Mutating an antibody Fv against the RelE toxin of Nostoc

The starting design is an antibody Fv modelled against the addiction module toxin RelE from an unclassified Nostoc, and the target sequence may cover just one domain of the protein. All structures here are predictions, and every statement about binding is calculated from their interfaces rather than measured.

Target sequence: MYKIEFSPKAERAFSKLSELVREKITLKIDNLTFDPRPPGVKKLKGGKNQYRIRVENYRILYTIEDSILLILIVDLGDRKEIYKNM

Starting design: VH: EVQLVESGAEVKKPGASVKVSCKASGYNFFLYYIHWVRQAPGQRLEWMGWIVPSIGRTKYSQKFQDRVTITRDTSASTAYMELSSLRSEDTAIYYCARGPGIVERVLGGGSRDRLDYWGQGTLVTVSS VL: QSALTQPASVSGSPGQSITISCTGTSSDDGYLDSVSWFQQHPGKAPKLMLYDVSKRPSGVSSRFSGSKSGNTASLTISGLQAEDEADYYCSSLVDYMVLVFGGGTKLTVL

In silico complex, binder last:
Amino acid sequence: MYKIEFSPKAERAFSKLSELVREKITLKIDNLTFDPRPPGVKKLKGGKNQYRIRVENYRILYTIEDSILLILIVDLGDRKEIYKNM
Amino acid sequence: EVQLVESGAEVKKPGASVKVSCKASGYNFFLYYIHWVRQAPGQRLEWMGWIVPSIGRTKYSQKFQDRVTITRDTSASTAYMELSSLRSEDTAIYYCARGPGIVERVLGGGSRDRLDYWGQGTLVTVSS
Amino acid sequence: QSALTQPASVSGSPGQSITISCTGTSSDDGYLDSVSWFQQHPGKAPKLMLYDVSKRPSGVSSRFSGSKSGNTASLTISGLQAEDEADYYCSSLVDYMVLVFGGGTKLTVL
């Protein structure tokens, strides 16, 4: 079972979401602890174990460190916002 | 309004099983754990286990792990606790209570097992 | 016994302050980082009064306060009232996800 941590950027982004969106994203993140690479996940090129999952118009970016069973939520938000700063 | 409503009182014979239900309303059932806690007459509270409703994963107290099964029906927003091989010392009030999920525990200010809302309790009497 | 020790009973008069202790059996201070307190009247379900040592849920009177020093957490009730007469339980997390309750303290208001 994987441990979940949030980057400061992801924490701020999460706090700005509407309640309904937070609930949907929360369910997806909770499931990552048991299935870190769920169906529909996209592994990002050029990164080290960087992944993206989708929730409607929102994206969740995360890294996986399998050696210590750690998932770091790097960023989340609307498709426009998540790509704007990268 | 958050509510947890449990099934009615039960009378059982030694060796039987009991299954208590806990119907949740007023919040998103998937976002919180459901804990089961019992209290024998005049005794302290005993934690029995919890379930993660979104994925069905459970954790049981070592005392009860051989006899307890916690399940849920997501379409009914209902958790269940089944205790088998009943003995007279299992006579108790059985409570369900909700606790914070993984994301809320990480981000929600430090409370790991808040247990802020409880069911009304279900009396299970085991008599020969 | 449980890993959390409470006095069996305490008493006080209306208007006074009282304190109920909750002591861990371990020397590990992390054991009490996440202490909660519950009030239980006869025939009723427990009610959360404090969590995370000192935080009050919405709707709980500011007369209820919590603190921790070393291996002991404390619940203090100021301005004691007749309706405060109840059983009080502390709880804490053991081994990640395992809850433990104290033995309970009966508060009598004289």

Residues are numbered sequentially along each chain, not by an antibody scheme. Binder residues carry VH or VL, and bare residue names belong to the target.

The Fv starts out holding the target through its heavy chain. In CDR-H1, VH N28 hydrogen-bonds to E23, VH F30 rests against L27, and VH L31 lies across E23, T26 and L27, all on a target helix. In CDR-H2, VH I55 and VH R57 both lean on F34. CDR-H3 covers a largely nonpolar patch between the helices and a strand: VH V103 meets F14, T26 and I29, VH V106 meets F6, and VH L107 meets F6, E11 and F14. Each mutant is built on and compared with the reference, the best design so far, which at first is this one.

The mutant VH I55L/L107R is predicted to bind more weakly. In the reference, VH I55 sits against F34 and VH L107 against F6, E11 and F14, but the mutant cannot be placed reliably, so its contacts are unknown. An arginine might pair with E11, yet it also brings a charge to two phenylalanine rings. That seems a bigger disturbance than swapping one leucine isomer for another, though the two effects cannot be separated. Neither mutation is kept.

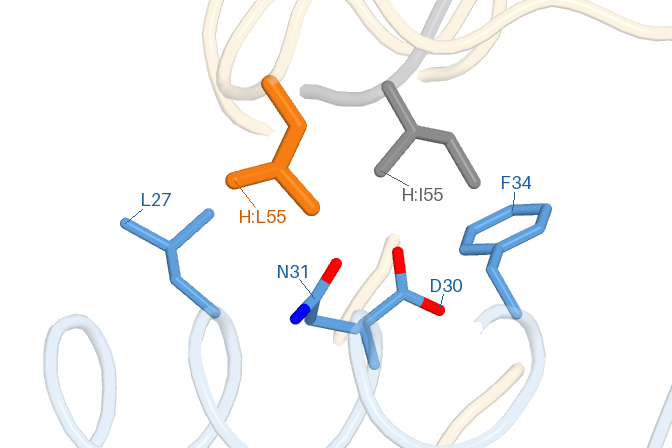
VH I55L near L27, D30, N31 and F34, with the old side chain in gray, the new one in orange and target residues in blue. Here and below, any dashes link polar atoms that lie close in one sampled model; the text counts only contacts that most of the models share.

With VH L31V/R57L, computed binding goes down. Again the model settles on no trustworthy arrangement. Valine is shorter than leucine and may be unable to span E23, T26 and L27 as VH L31 does, while leucine lacks the reach and charge of VH R57 beside F34. Either could be responsible, and the reference stands.

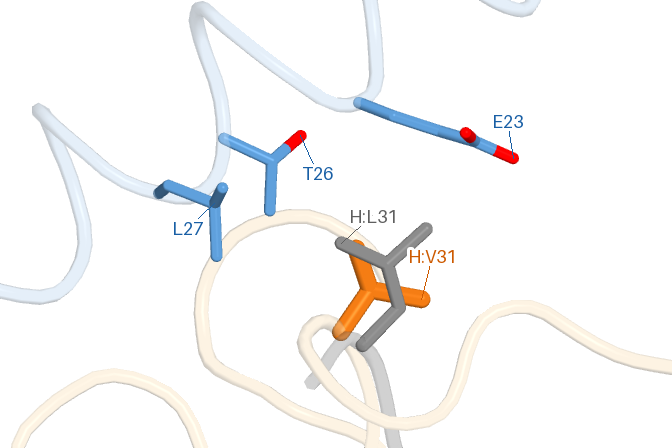
VH L31V beside the helix residues E23, T26 and L27.

VH E104Q/VL L32R is expected to enhance affinity. Neither position touches the target consistently, before or after, and the contact gained is elsewhere, between VH S54 and L27. Removing a negative charge from CDR-H3 and adding a positive one to CDR-L1 might alter loop shape or longer-range electrostatics, but the contacts do not explain the result. This mutant becomes the reference, with both mutations carried forward.

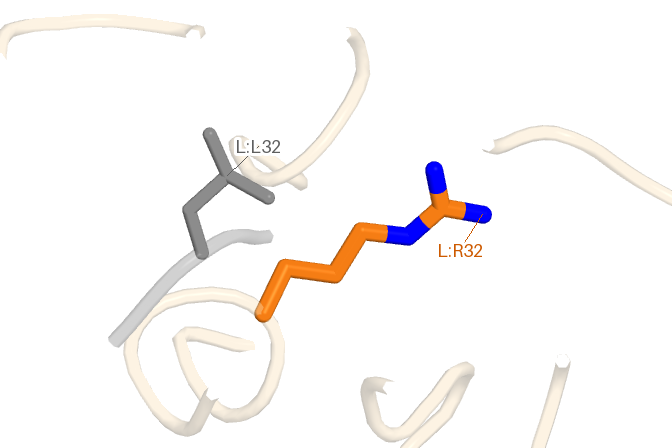
VL L32R, with the earlier binder superimposed on the new pose and no target residue near enough to be drawn.

VH V103L/VL Y31W leaves predicted binding about where it was. At VH 103, leucine keeps the contact with F14 but trades T26 for R22. At VL 31, the tyrosine's hydrogen bond to K3 gives way to a glancing touch from tryptophan, which has no hydroxyl. Meanwhile VH L107 reaches R22 and VH R112 forms a salt bridge with E5. Gains and losses may simply cancel, and the reference is unchanged.

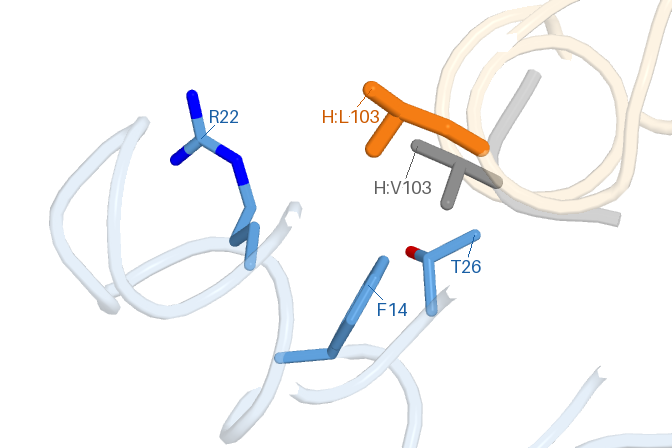
VH V103L among F14, R22 and T26.

The mutant VH I102P is predicted to bind much more tightly. The isoleucine lay against I4 on the strand, whereas the proline sits against D30 and T33 on the helix. Its neighbor VH V103 gains a backbone hydrogen bond to D30, and VH L31 picks up L27. In CDR-H2, VH V52 moves from D30 to F34, and VH S54 gives up its hydrogen bond to D30 and its close contact with L27. Proline restricts the backbone, so a reasonable inference is that it holds CDR-H3 in a shape that presents the next residue's main chain to D30. As a lone mutation it takes the credit, and it joins the reference.

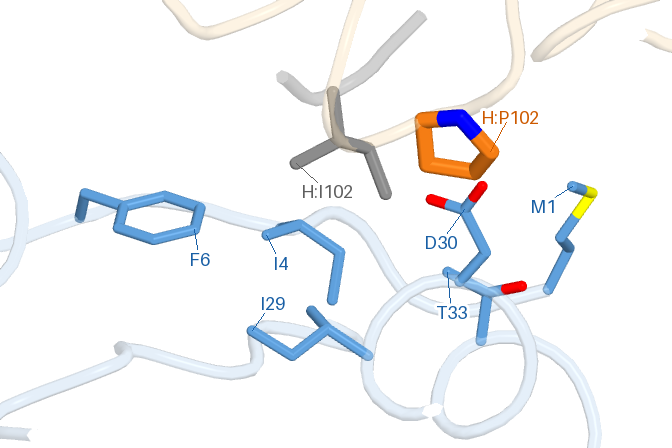
VH I102P with M1, I4, F6, I29, D30 and T33 around it.

For VL Y31N, the calculation shows no real difference. In the current reference the tyrosine only grazes K3, and the smaller asparagine makes no lasting contact. There seems to be little to lose at this edge of the interface, and the tyrosine stays.

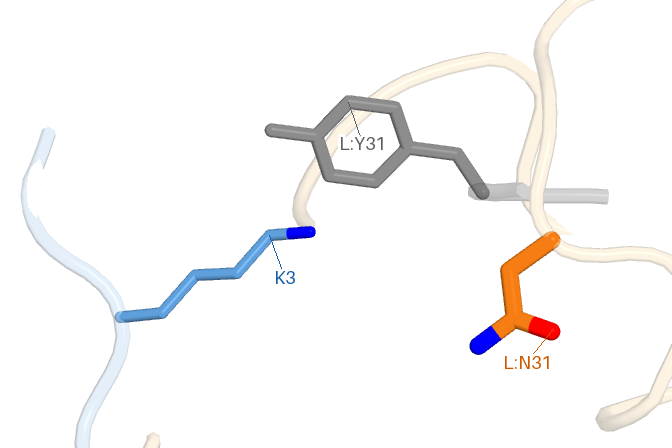
VL Y31N next to K3.

VH V103Q/L107D is strongly disfavored by the calculation. In the reference, VH V103 nestles among F6, T26, I29 and D30, and VH L107 covers F6, E11 and F14. The mutant yields no dependable structure. Both mutations put polar groups on the nonpolar patch, where shedding water is costly, and the aspartate would also face the like charge of E11. These are plausible causes, though their shares are unknown. Both are dropped.

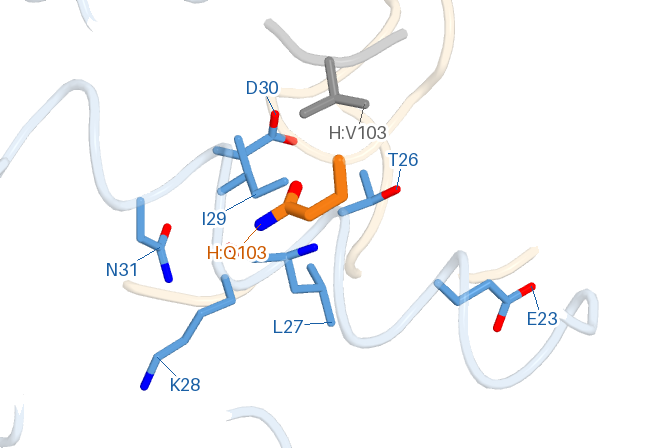
VH V103Q, with the mutant superimposed on the reference pose, alongside the target stretch that includes T26, I29 and D30.

VH P102K/V103N comes out far behind in the prediction. The reference has the proline against D30 and T33 and the valine bonded through its backbone to D30, while the mutant's placement is too uncertain to read. A lysine could in principle pair with D30, but it gives up the proline's rigidity, and asparagine is a poor partner for F6 and I29. The reference keeps its proline and valine.

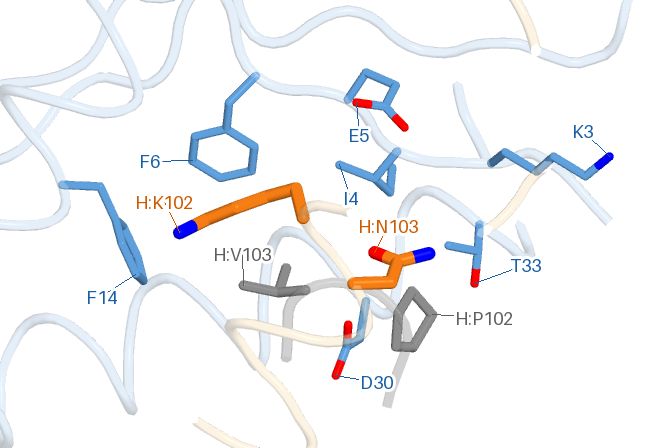
VH P102K/V103N, shown with I4, F6, F14, D30 and T33 among the nearby target residues.

VH P102I/VL Y96D is expected to reduce affinity sharply. The restored isoleucine leaves D30 and T33 and returns to I4. VH V103 loses its hold on D30, backbone hydrogen bond included, and VH L31 loses L27, although VH N28 gains contact with E23 and VH S54 with L27. In CDR-L3, the ring of VL Y96 lay against M1 and K3, and the aspartate holds on to neither. Undoing the proline could account for much of the drop, so the cost of VL Y96D itself is unclear. The mutant is set aside.

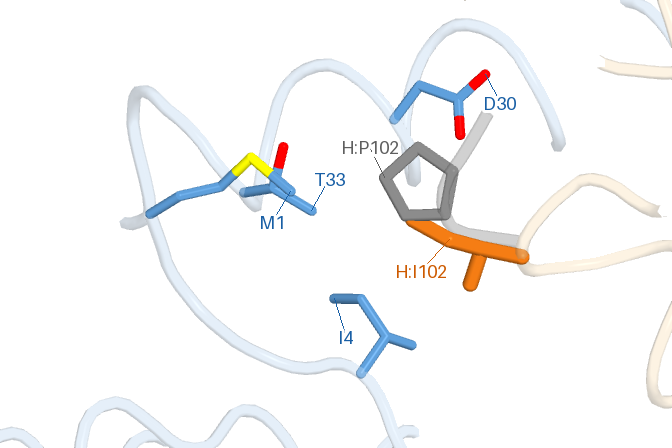
VH P102I in relation to M1, I4, D30 and T33.

Computed binding goes down steeply with VH S54P/L107A. VH S54 only brushes L27 and N31 in the reference, but a proline there could distort CDR-H2. Alanine at VH 107 is still nonpolar, yet probably too small to cover F6, E11 and F14 as leucine does. The prediction offers no reliable complex in which to check either idea, and neither mutation is retained.

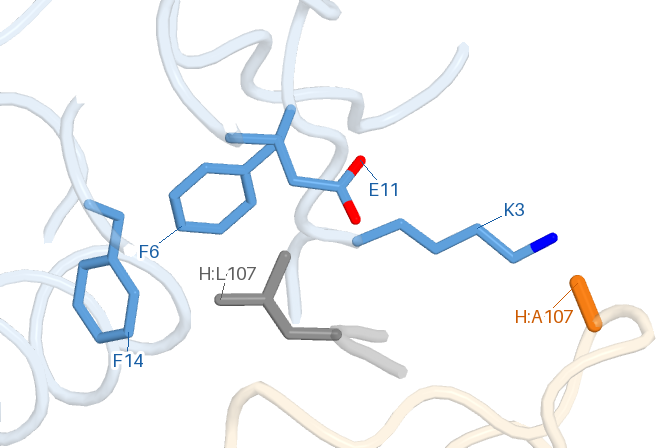
VH L107A, with the mutant superimposed on the reference pose, near K3, F6, E11 and F14.

VH P102L/VL L93D is predicted to bind far more weakly. VL 93 stays off the target as either residue. Leucine at VH 102 abandons D30 and T33 for F6, T26 and I29, which VH V103 contacts in the reference. The backbone hydrogen bond from VH V103 to D30 disappears, as do the contacts of VH L31 with L27 and VH V52 with F34, while VH S54 and VH I55 take up D30 instead. This fits the idea that VH 102 matters more for loop shape than for nonpolar bulk, although an indirect effect of VL L93D cannot be excluded. The reference remains.

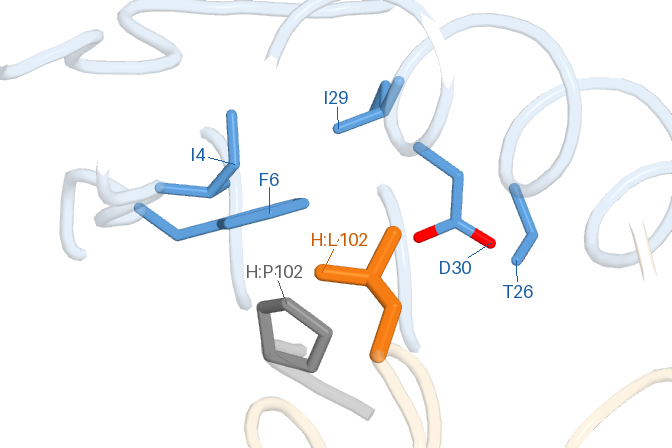
VH P102L, with the earlier binder superimposed on the new pose, near I4, F6, T26, I29 and D30.

The calculation heavily disfavors VH N28T. Threonine still touches E23 but no longer hydrogen-bonds to it. VH L31 comes away from E23 and L27, and VH P102 from D30. In exchange VH F30 meets E23, VH V52 meets D30, and VH S54 hydrogen-bonds to D30. The asparagine's amide apparently has the reach and geometry to fix CDR-H1 on the helix, and without it the whole Fv seems to shift. VH N28 is kept.

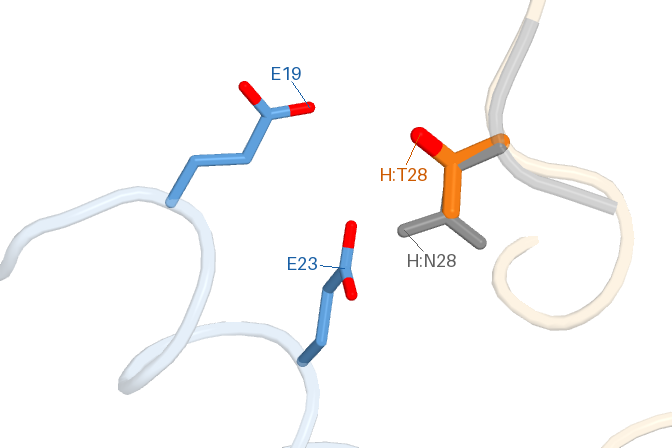
VH N28T, with the earlier binder superimposed on the new pose, beside E19 and E23.

VH S54H/V106I falls well behind in the prediction. Yet both side chains make closer contact than before. Histidine presses against L27, where serine only skimmed L27 and N31, and isoleucine firms up the valine's light touch on I4, E5 and F6. Added bulk might strain the fit, but the contacts do not account for the loss. Neither mutation goes forward.

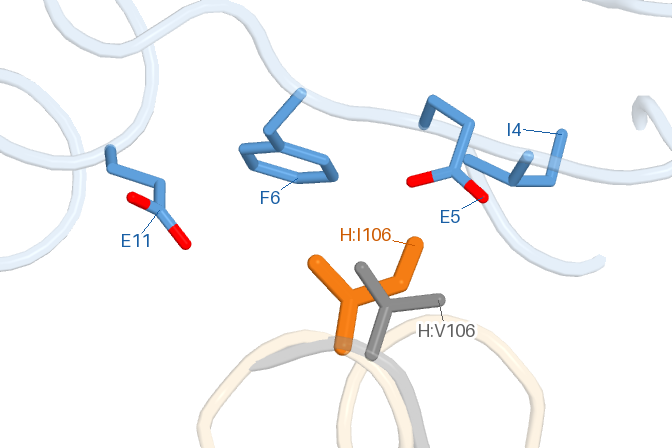
VH V106I next to I4, E5, F6 and E11.

VH R57K/VL L99S is favored by the calculation. Lysine lies against F34 just as arginine did, keeping a long aliphatic stem and a positive charge by the ring. VL 99 has no persistent contact with the target as leucine or as serine. The contacts therefore give no reason for the gain, and it cannot be assigned to either mutation. Both enter the reference.

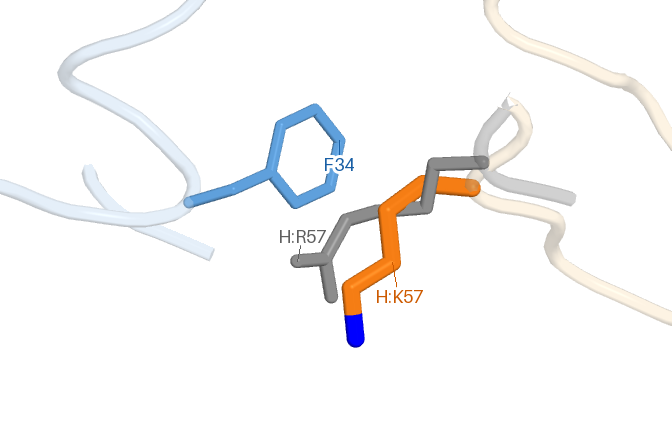
VH R57K beside F34.

VH L31N is expected to reduce affinity. The asparagine keeps contact with E23 and adds a hydrogen bond to its backbone, but it loses the leucine's contacts with T26 and L27. Covering that stretch of helix appears to be worth more than the new polar bond, which is consistent with the earlier mutant containing VH L31V. The leucine stays.

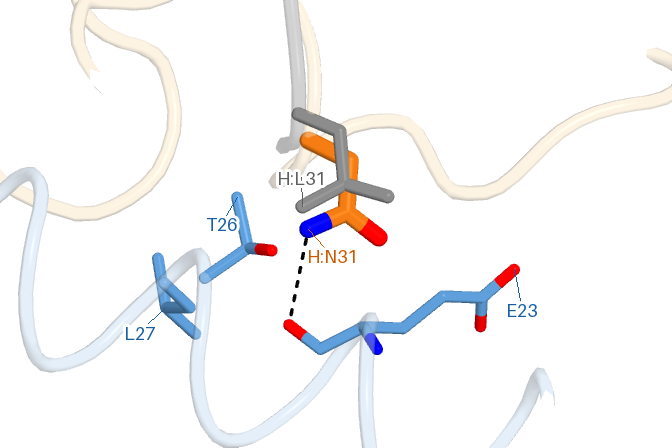
VH L31N alongside E23, T26 and L27.

The best design overall carries VH R57K/I102P/E104Q and VL L32R/L99S. It is predicted to bind far more tightly than the starting design, and its interface is modelled with confidence.

Final design: VH: EVQLVESGAEVKKPGASVKVSCKASGYNFFLYYIHWVRQAPGQRLEWMGWIVPSIGKTKYSQKFQDRVTITRDTSASTAYMELSSLRSEDTAIYYCARGPGPVQRVLGGGSRDRLDYWGQGTLVTVSS VL: QSALTQPASVSGSPGQSITISCTGTSSDDGYRDSVSWFQQHPGKAPKLMLYDVSKRPSGVSSRFSGSKSGNTASLTISGLQAEDEADYYCSSLVDYMVSVFGGGTKLTVL

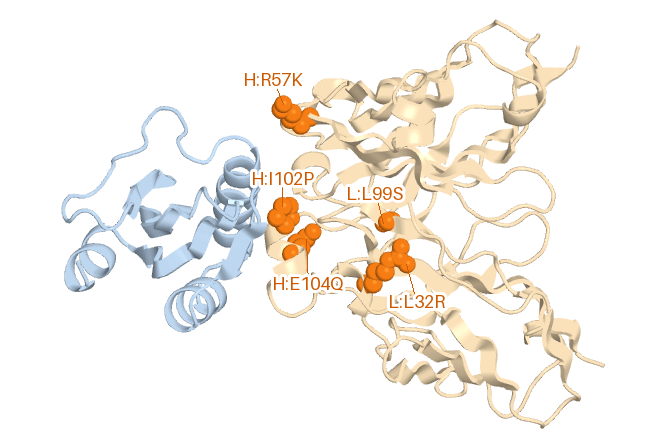
The whole final complex, with the target in pale blue, the binder in pale orange and the side chains that differ from the start as orange spheres.

On this target, the predictions favor a CDR-H3 with proline at VH 102, against I4, D30 and T33, followed by a residue whose backbone hydrogen-bonds to D30. They favor medium-sized aliphatic side chains on the patch formed by F6, F14, T26 and I29: valine at VH 103, where leucine seemed tolerable before the proline was in place, and leucine at VH 107. Along the helix, they favor asparagine at VH 28 to bond with E23, and leucine at VH 31 to cover T26 and L27 with help from VH F30. In the final model, F34 is surrounded by VH W50, V52, I55 and K57, while M1 meets aromatic and nonpolar side chains from VH Y33, VH W50, VL Y96 and VL M97. VL 31, at the rim, appears permissive.

The clearest things to avoid, by the predictions, are giving up the proline at VH 102, putting threonine at VH 28, and making VH 31 polar. Polar or charged residues at VH 103 and VH 107, alanine at VH 107, and proline or histidine at VH 54 are also disfavored, though each was seen only alongside another mutation. An extra contact or hydrogen bond is no guarantee of tighter predicted binding, especially when it displaces the fit of CDR-H1 and CDR-H3 around E23, L27 and D30.